Student: The target is a thioredoxin family protein from Cryobacterium: MTTIELLYIAGCPNSVQALIRLQRAVDNTMHSNTVITSTLIDSAETAGQVLFAGSPTILVDGVDLFPSDGRTSDLACRIYVTPNGMAGAPTQEQIEAALAAHG

The starting binder is a nanobody, numbered sequentially along its chain: QVQLQESGGGLVQPGGSLRLSCAASGFTFSNHDMYWVRQAPEKGLEWVSTITSRTGTTYYKDSVKGRFTVSRDNAKNTLYLQMNSLKPEDAAQYYCAKIGSGIGSSLADLLSRGQGTQVTVSS

All structures and binding outcomes here are predictions from modelled complexes, not measurements.

Is changing the binder's Asp33 to Ile and Tyr59 to Asn a gain or a loss for binding?

Tutor: A large predicted loss. In the starting design, Asp33 in CDR1 touches target Ala10 and hydrogen-bonds to the Gly11 backbone, while Tyr59 in CDR2 rests on target Pro13. The variant has no reliable placement, so neither replacement can be singled out. The starting design remains the incumbent, our best so far.

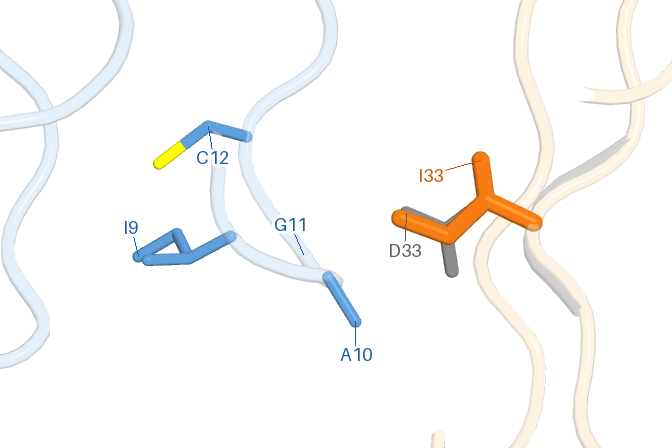
Asp33 to Ile, overlaid on the earlier pose near target Ala10 and Gly11, with the old side chain gray, the new orange and target residues blue. The close-ups each come from a single predicted structure, whose polar contacts are dashed; only those that persist from model to model count as bonds in the text.

Student: Does Asp33 to Asn alone hurt binding?

Tutor: Yes, it is predicted to hurt badly, and no dependable complex emerges. Asn is about the size of Asp but is neutral, with a hydrogen-bond donor replacing an acceptor oxygen. That may suit the backbone at target Gly11 less well.

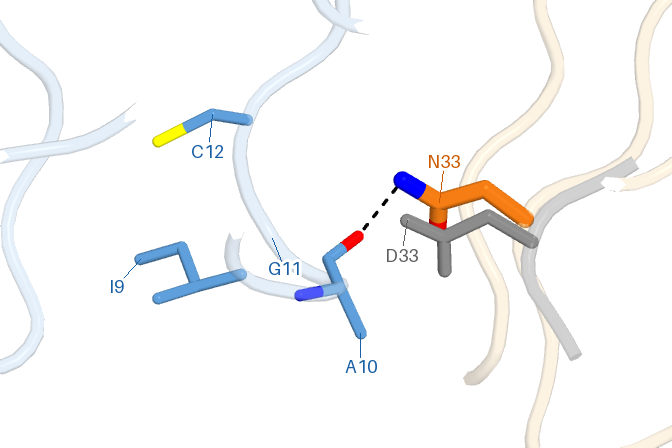
Asp33 to Asn beside target Ile9 through Cys12.

Student: Verdict on Asp33 to Asn with Leu107 to Tyr?

Tutor: Strongly detrimental, as modelled. Leu107 in CDR3 lies against Leu19, Ile20 and Gln23 on a target helix. The variant's position is uncertain, and since Asn33 already does poorly alone, we learn little about tyrosine.

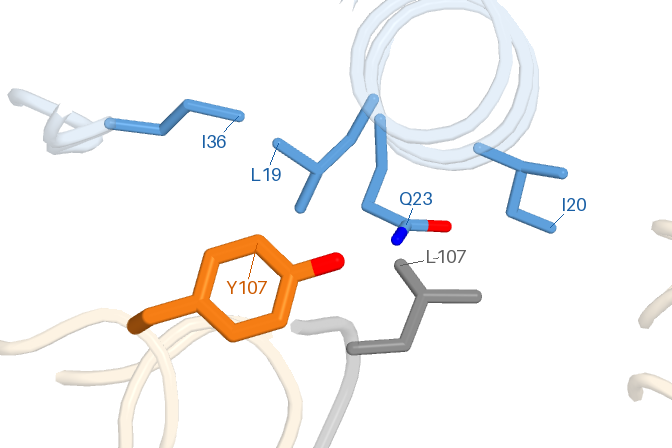
Leu107 to Tyr, overlaid on the earlier pose near target Leu19, Ile20 and Gln23.

Student: With Ile103 to Ala and Leu107 to Ile, is the binder a weaker or stronger partner?

Tutor: Stronger, the prediction says, and this becomes the incumbent. In CDR3, Ala103 keeps the contact with target Thr37 but gives up Val35, and Ile107 meets the same helix residues as leucine. Binder Gly102 gains a backbone-to-backbone hydrogen bond with target Ser38, while Leu111 loses target Leu19. The loop may settle better along the target's strand, though either replacement could be responsible.

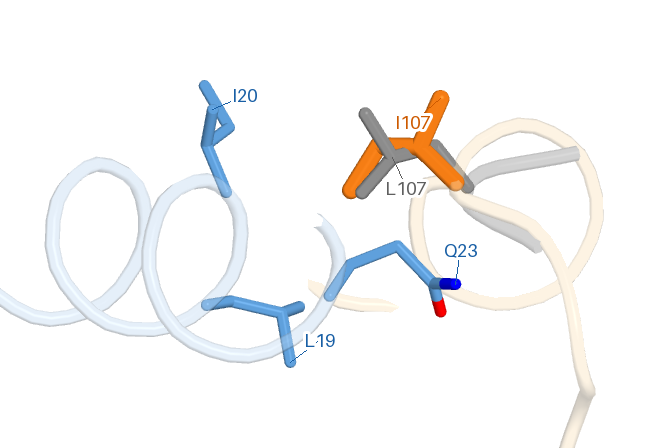
Leu107 to Ile beside target Leu19, Ile20 and Gln23.

Student: Would you call Gly102 to Tyr with Leu110 to Asp a gain or a loss?

Tutor: A large computed loss, with no trustworthy binding arrangement. In the incumbent, Gly102 pairs with target Ser38, and Leu110 sits against target Leu19 and Ile36. Tyrosine could distort that pairing, and aspartate would bring charge into a greasy patch.

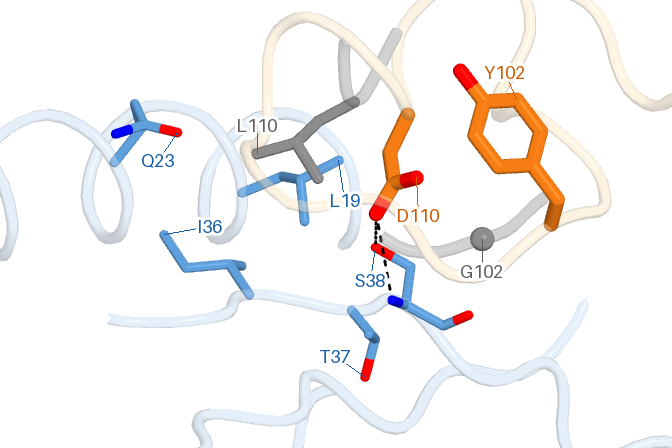
Leu110 to Asp and Gly102 to Tyr near target Leu19, Ile36 and Ser38.

Student: Do Asp33 to Met and Ser106 to Ala hurt binding?

Tutor: Yes, severely in the prediction, which cannot place the variant with confidence. Ser106 only grazes target Gln23, so the likelier cause is methionine, which cannot reproduce aspartate's hydrogen bond to target Gly11.

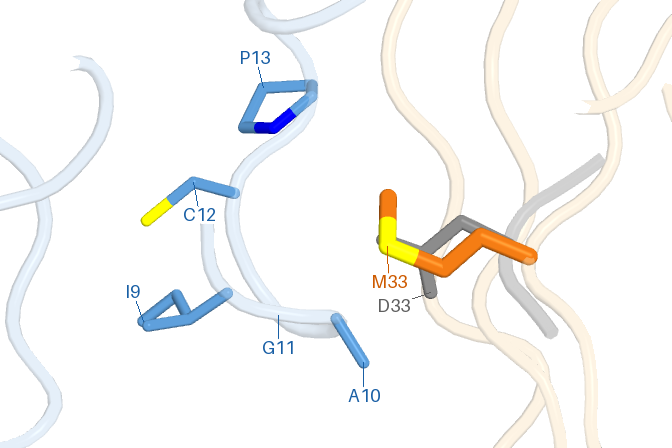
Asp33 to Met beside target Ile9 through Pro13.

Student: Verdict on Thr52 to Asp, Gly104 to Ser and Ile107 to Leu?

Tutor: Predicted to be detrimental. Position 52 in CDR2 still touches target Gly11, and position 104 keeps its backbone pairing with target Ile36. Leu107 holds target Ile20 and Gln23 but loses Leu19, which binder Ile99 picks up, and framework Trp47 loses target Gln17. These shifts do not identify a culprit.

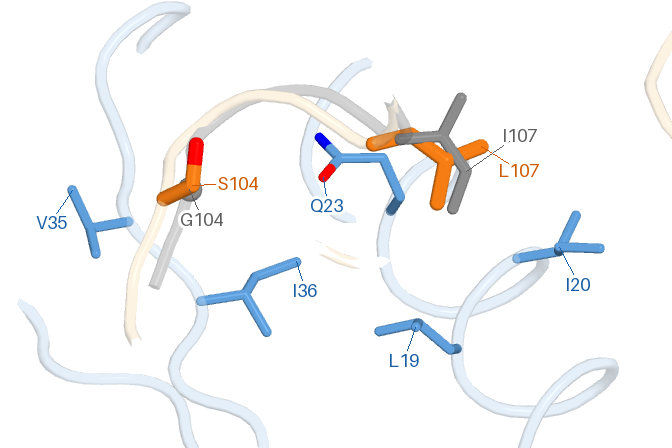
Ile107 to Leu and Gly104 to Ser near target Leu19, Ile20 and Ile36.

Student: Do Asp33 to Asn, Tyr35 to Phe and Thr52 to Ile make a weaker or stronger partner?

Tutor: Stronger, it appears from the model, and all three carry forward. Asn33 bonds to the backbone of target Ala10 instead of Gly11. Phe35 in CDR1 keeps the contact with target Val16 without a hydroxyl. Ile52 meets target Pro13 where threonine met Gly11, and binder Ile99 trades target Val16 for Leu19. Since Asn33 alone does poorly, the more hydrophobic side chains at 35 and 52, singly or together, probably compensate for it.

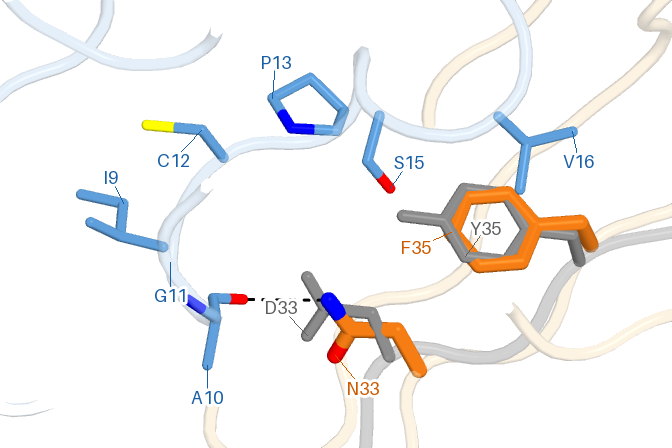
Asp33 to Asn and Tyr35 to Phe near target Ala10, Gly11 and Val16.

Student: Are Asn33 to Met, Phe35 to Gly and Ala103 to Leu a gain or a loss, in your view?

Tutor: A large expected loss, with no settled placement. Methionine cannot offer asparagine's bond to target Ala10, glycine removes the ring covering target Val16, and leucine adds bulk beside target Thr37. Any of these could contribute.

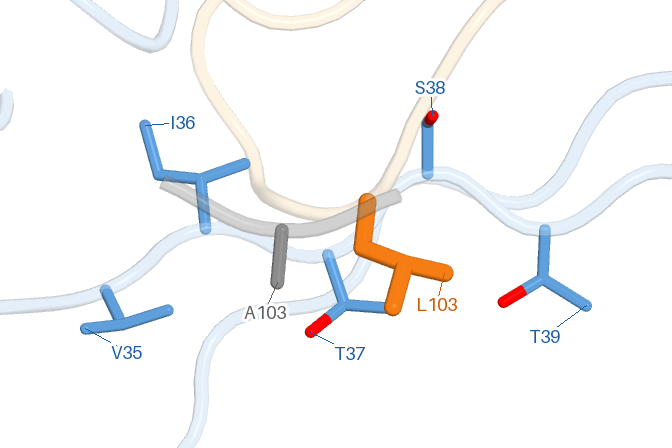
Ala103 to Leu, overlaid on the earlier pose along target Val35 through Thr39.

Student: Do Ile99 to Leu, Ser101 to Gln and Ile107 to Ser, all in CDR3, hurt binding?

Tutor: Yes, predicted binding falls. Leu99 keeps target Tyr8 and Ser15 but loses Leu19. Gln101 touches target Leu40 and bonds to its backbone, where serine had no steady partner. Position 107 exchanges target Ile20 for Leu19 and Gln23, bonding to Gln23 through its own backbone, while binder Ser105 and Leu110 lose Gln23. Reduced hydrophobic contact with the helix may outweigh the new hydrogen bonds.

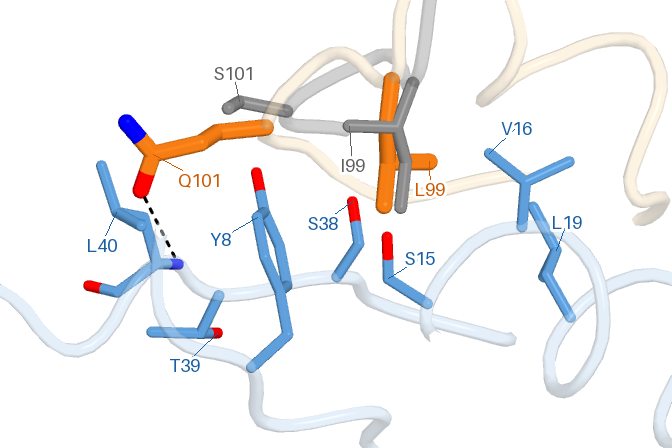
Ile99 to Leu and Ser101 to Gln near target Tyr8, Leu19 and Leu40.

Student: Verdict on Thr50 to Ile with Ser101 to Tyr?

Tutor: Highly detrimental by prediction, and the variant's contacts are too uncertain to read. Thr50 in CDR2 both touches target Pro13 and hydrogen-bonds to its backbone. Isoleucine is similarly branched but lacks the hydroxyl. Tyrosine might also be too large at 101.

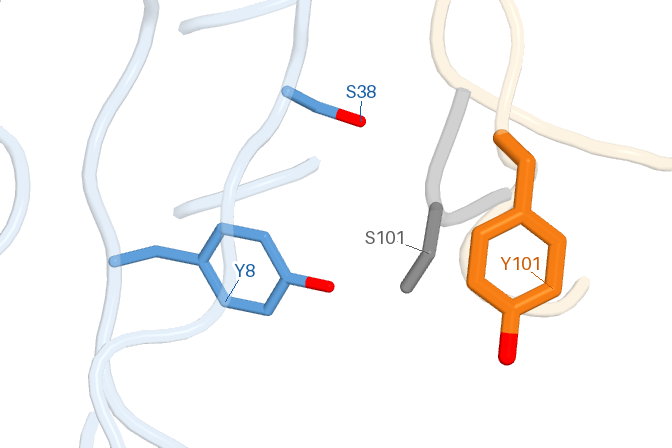
Ser101 to Tyr, overlaid on the earlier pose near target Tyr8 and Ser38.

Student: Is the variant with Asn33 to Asp and Ser106 to Asp a weaker or stronger partner?

Tutor: Stronger, as computed, making it the incumbent. Asp33 bonds to the backbone of target Gly11 again, in place of Ala10. Binder Ile52 adds target Gly11, Ile99 regains target Val16, and Ser101 bonds to the backbone of target Leu40, although Leu110 loses target Gln23. Position 106 still only brushes Gln23, so Asp33 is the more plausible contributor, though this round does not separate them.

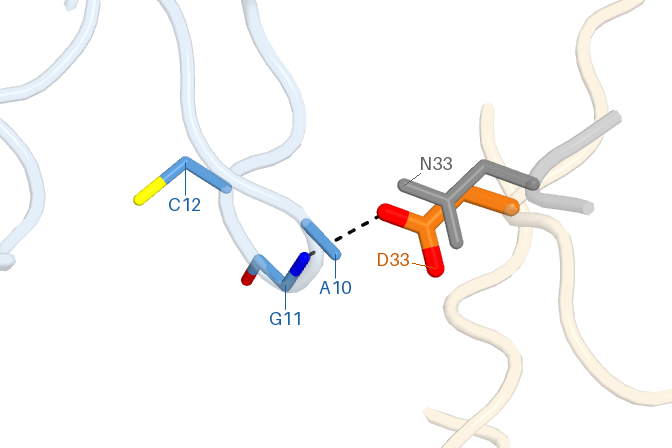
Asn33 to Asp beside target Ala10, Gly11 and Cys12.

Student: Is Thr50 to Ala with Ser105 to Tyr a gain or a loss?

Tutor: A loss, the model suggests. Ala50 still touches target Pro13 but forfeits the hydrogen bond. Tyr105 keeps serine's contacts with target Gln23 and Asn33 and extends to Thr34 and Val35. Binder Trp47 gains target Val16, while Ile107 loses target Gln23. The extra surface covered may not repay the missing threonine hydroxyl.

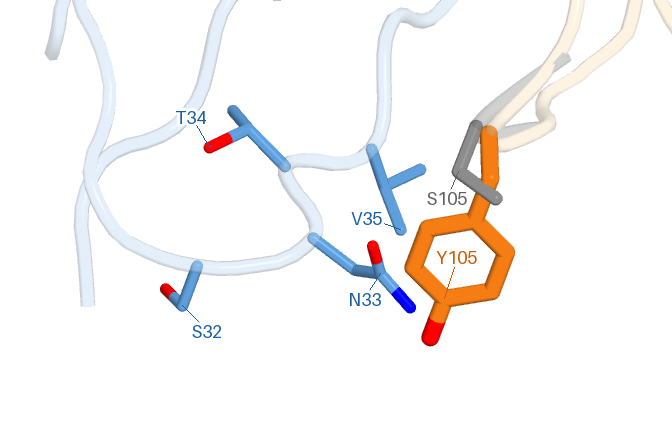
Ser105 to Tyr beside target Ser32 through Val35.

Student: Does changing the binder's Asp33 to Asn and Gly104 to Ser hurt?

Tutor: Yes, modelled binding drops sharply. The hydrogen bond from position 33 moves from target Gly11 to Ala10, while Ser104 retains the backbone pairing with target Ile36. Binder Ile52 loses target Gly11, Ile99 loses target Leu19, and Ser105 loses its bond to target Gln23. This fits a preference for Asp33, but serine may also constrain a loop that benefits from glycine's flexibility.

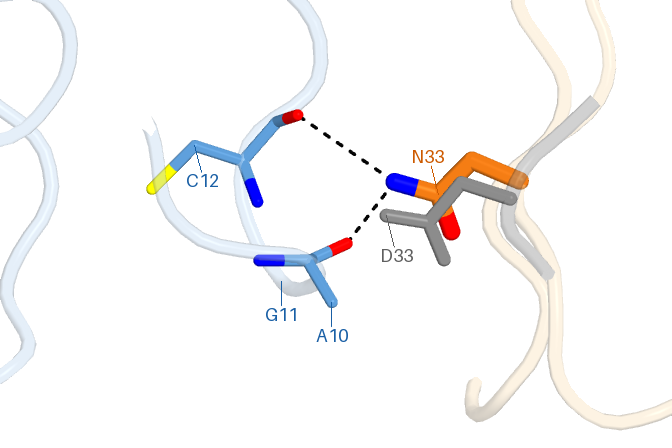
Asp33 to Asn beside target Ala10, Gly11 and Cys12.

Student: Verdict on Ile107 to Val with Leu111 to Phe?

Tutor: Detrimental, according to the prediction. The shorter Val107 keeps target Ile20 and Gln23, adding a bond from its backbone to the latter, but no longer reaches Leu19. Phe111 only skims target Val16, which leucine sat against, and binder Ile99 loses Val16 too. The fit against the helix seems looser.

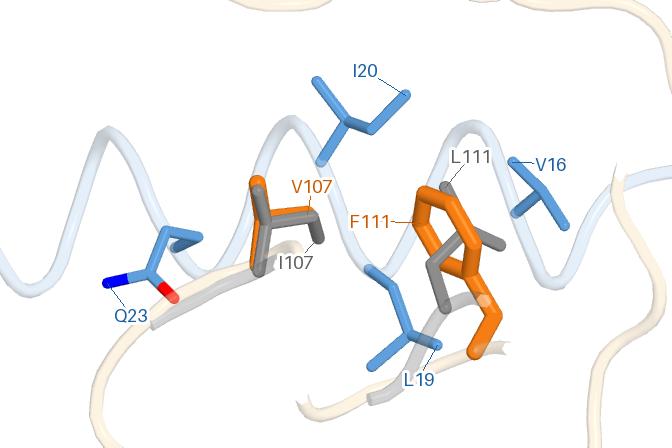
Ile107 to Val and Leu111 to Phe near target Val16, Leu19, Ile20 and Gln23.

Student: Is the Gly100 to Leu variant a weaker or stronger partner?

Tutor: Stronger in the prediction, so it becomes the incumbent. This CDR3 position keeps its backbone hydrogen bond to target Ser38. Binder Ser101 gains a bond to target Tyr8 and Trp47 gains target Val16, while Ile99 loses Val16. Gly102 loses a bond to target Ser38 but keeps its backbone pairing there. The leucine side chain shows no steady target contact, so its benefit may be indirect, perhaps through stiffening the loop.

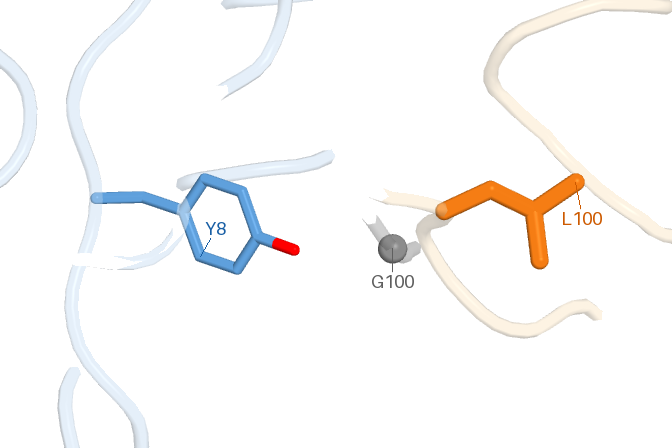
Gly100 to Leu near target Tyr8.

Student: Which design comes out best overall?

Tutor: That last incumbent, which is predicted to bind far better than the start and has a confidently modelled interface. It carries Tyr35 to Phe, Thr52 to Ile, Gly100 to Leu, Ile103 to Ala, Ser106 to Asp and Leu107 to Ile.

Its sequence is: QVQLQESGGGLVQPGGSLRLSCAASGFTFSNHDMFWVRQAPEKGLEWVSTIISRTGTTYYKDSVKGRFTVSRDNAKNTLYLQMNSLKPEDAAQYYCAKILSGAGSDIADLLSRGQGTQVTVSS

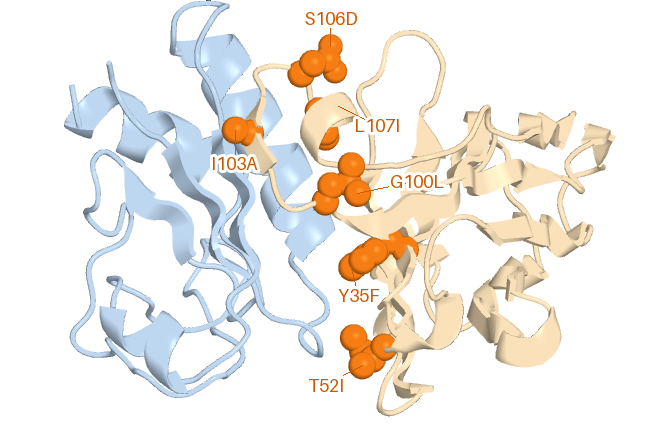
The whole final complex, with the target pale blue, the binder pale orange and side chains that differ from the start as orange spheres.

Student: What does this target want from a binder?

Tutor: At the target's loop from Ala10 to Pro13, the predictions favor small polar side chains that bond to its backbone, namely the binder's Asp33 and Thr50, with Ile52 and Tyr59 against the proline.

On the target helix bearing Val16, Leu19 and Ile20, they favor hydrophobic cover from the binder: aromatic Phe35 and Trp47, and aliphatic Leu45, Ile99, Ile107, Leu110 and Leu111.

Along the target strand from Ile36 to Ser38, they favor hydrogen bonds from the binder's backbone at Leu100, Gly102 and Gly104, with a small Ala103 between the glycines. Of the retained replacements, only Leu100 shows its benefit alone.

The predictions argue most directly against giving up Asp33. With less certainty, because the replacements come in combinations, they also disfavor removing the Thr50 hydroxyl, replacing Gly102 or Gly104, and shrinking, charging or enlarging the hydrophobic side chains that face the helix.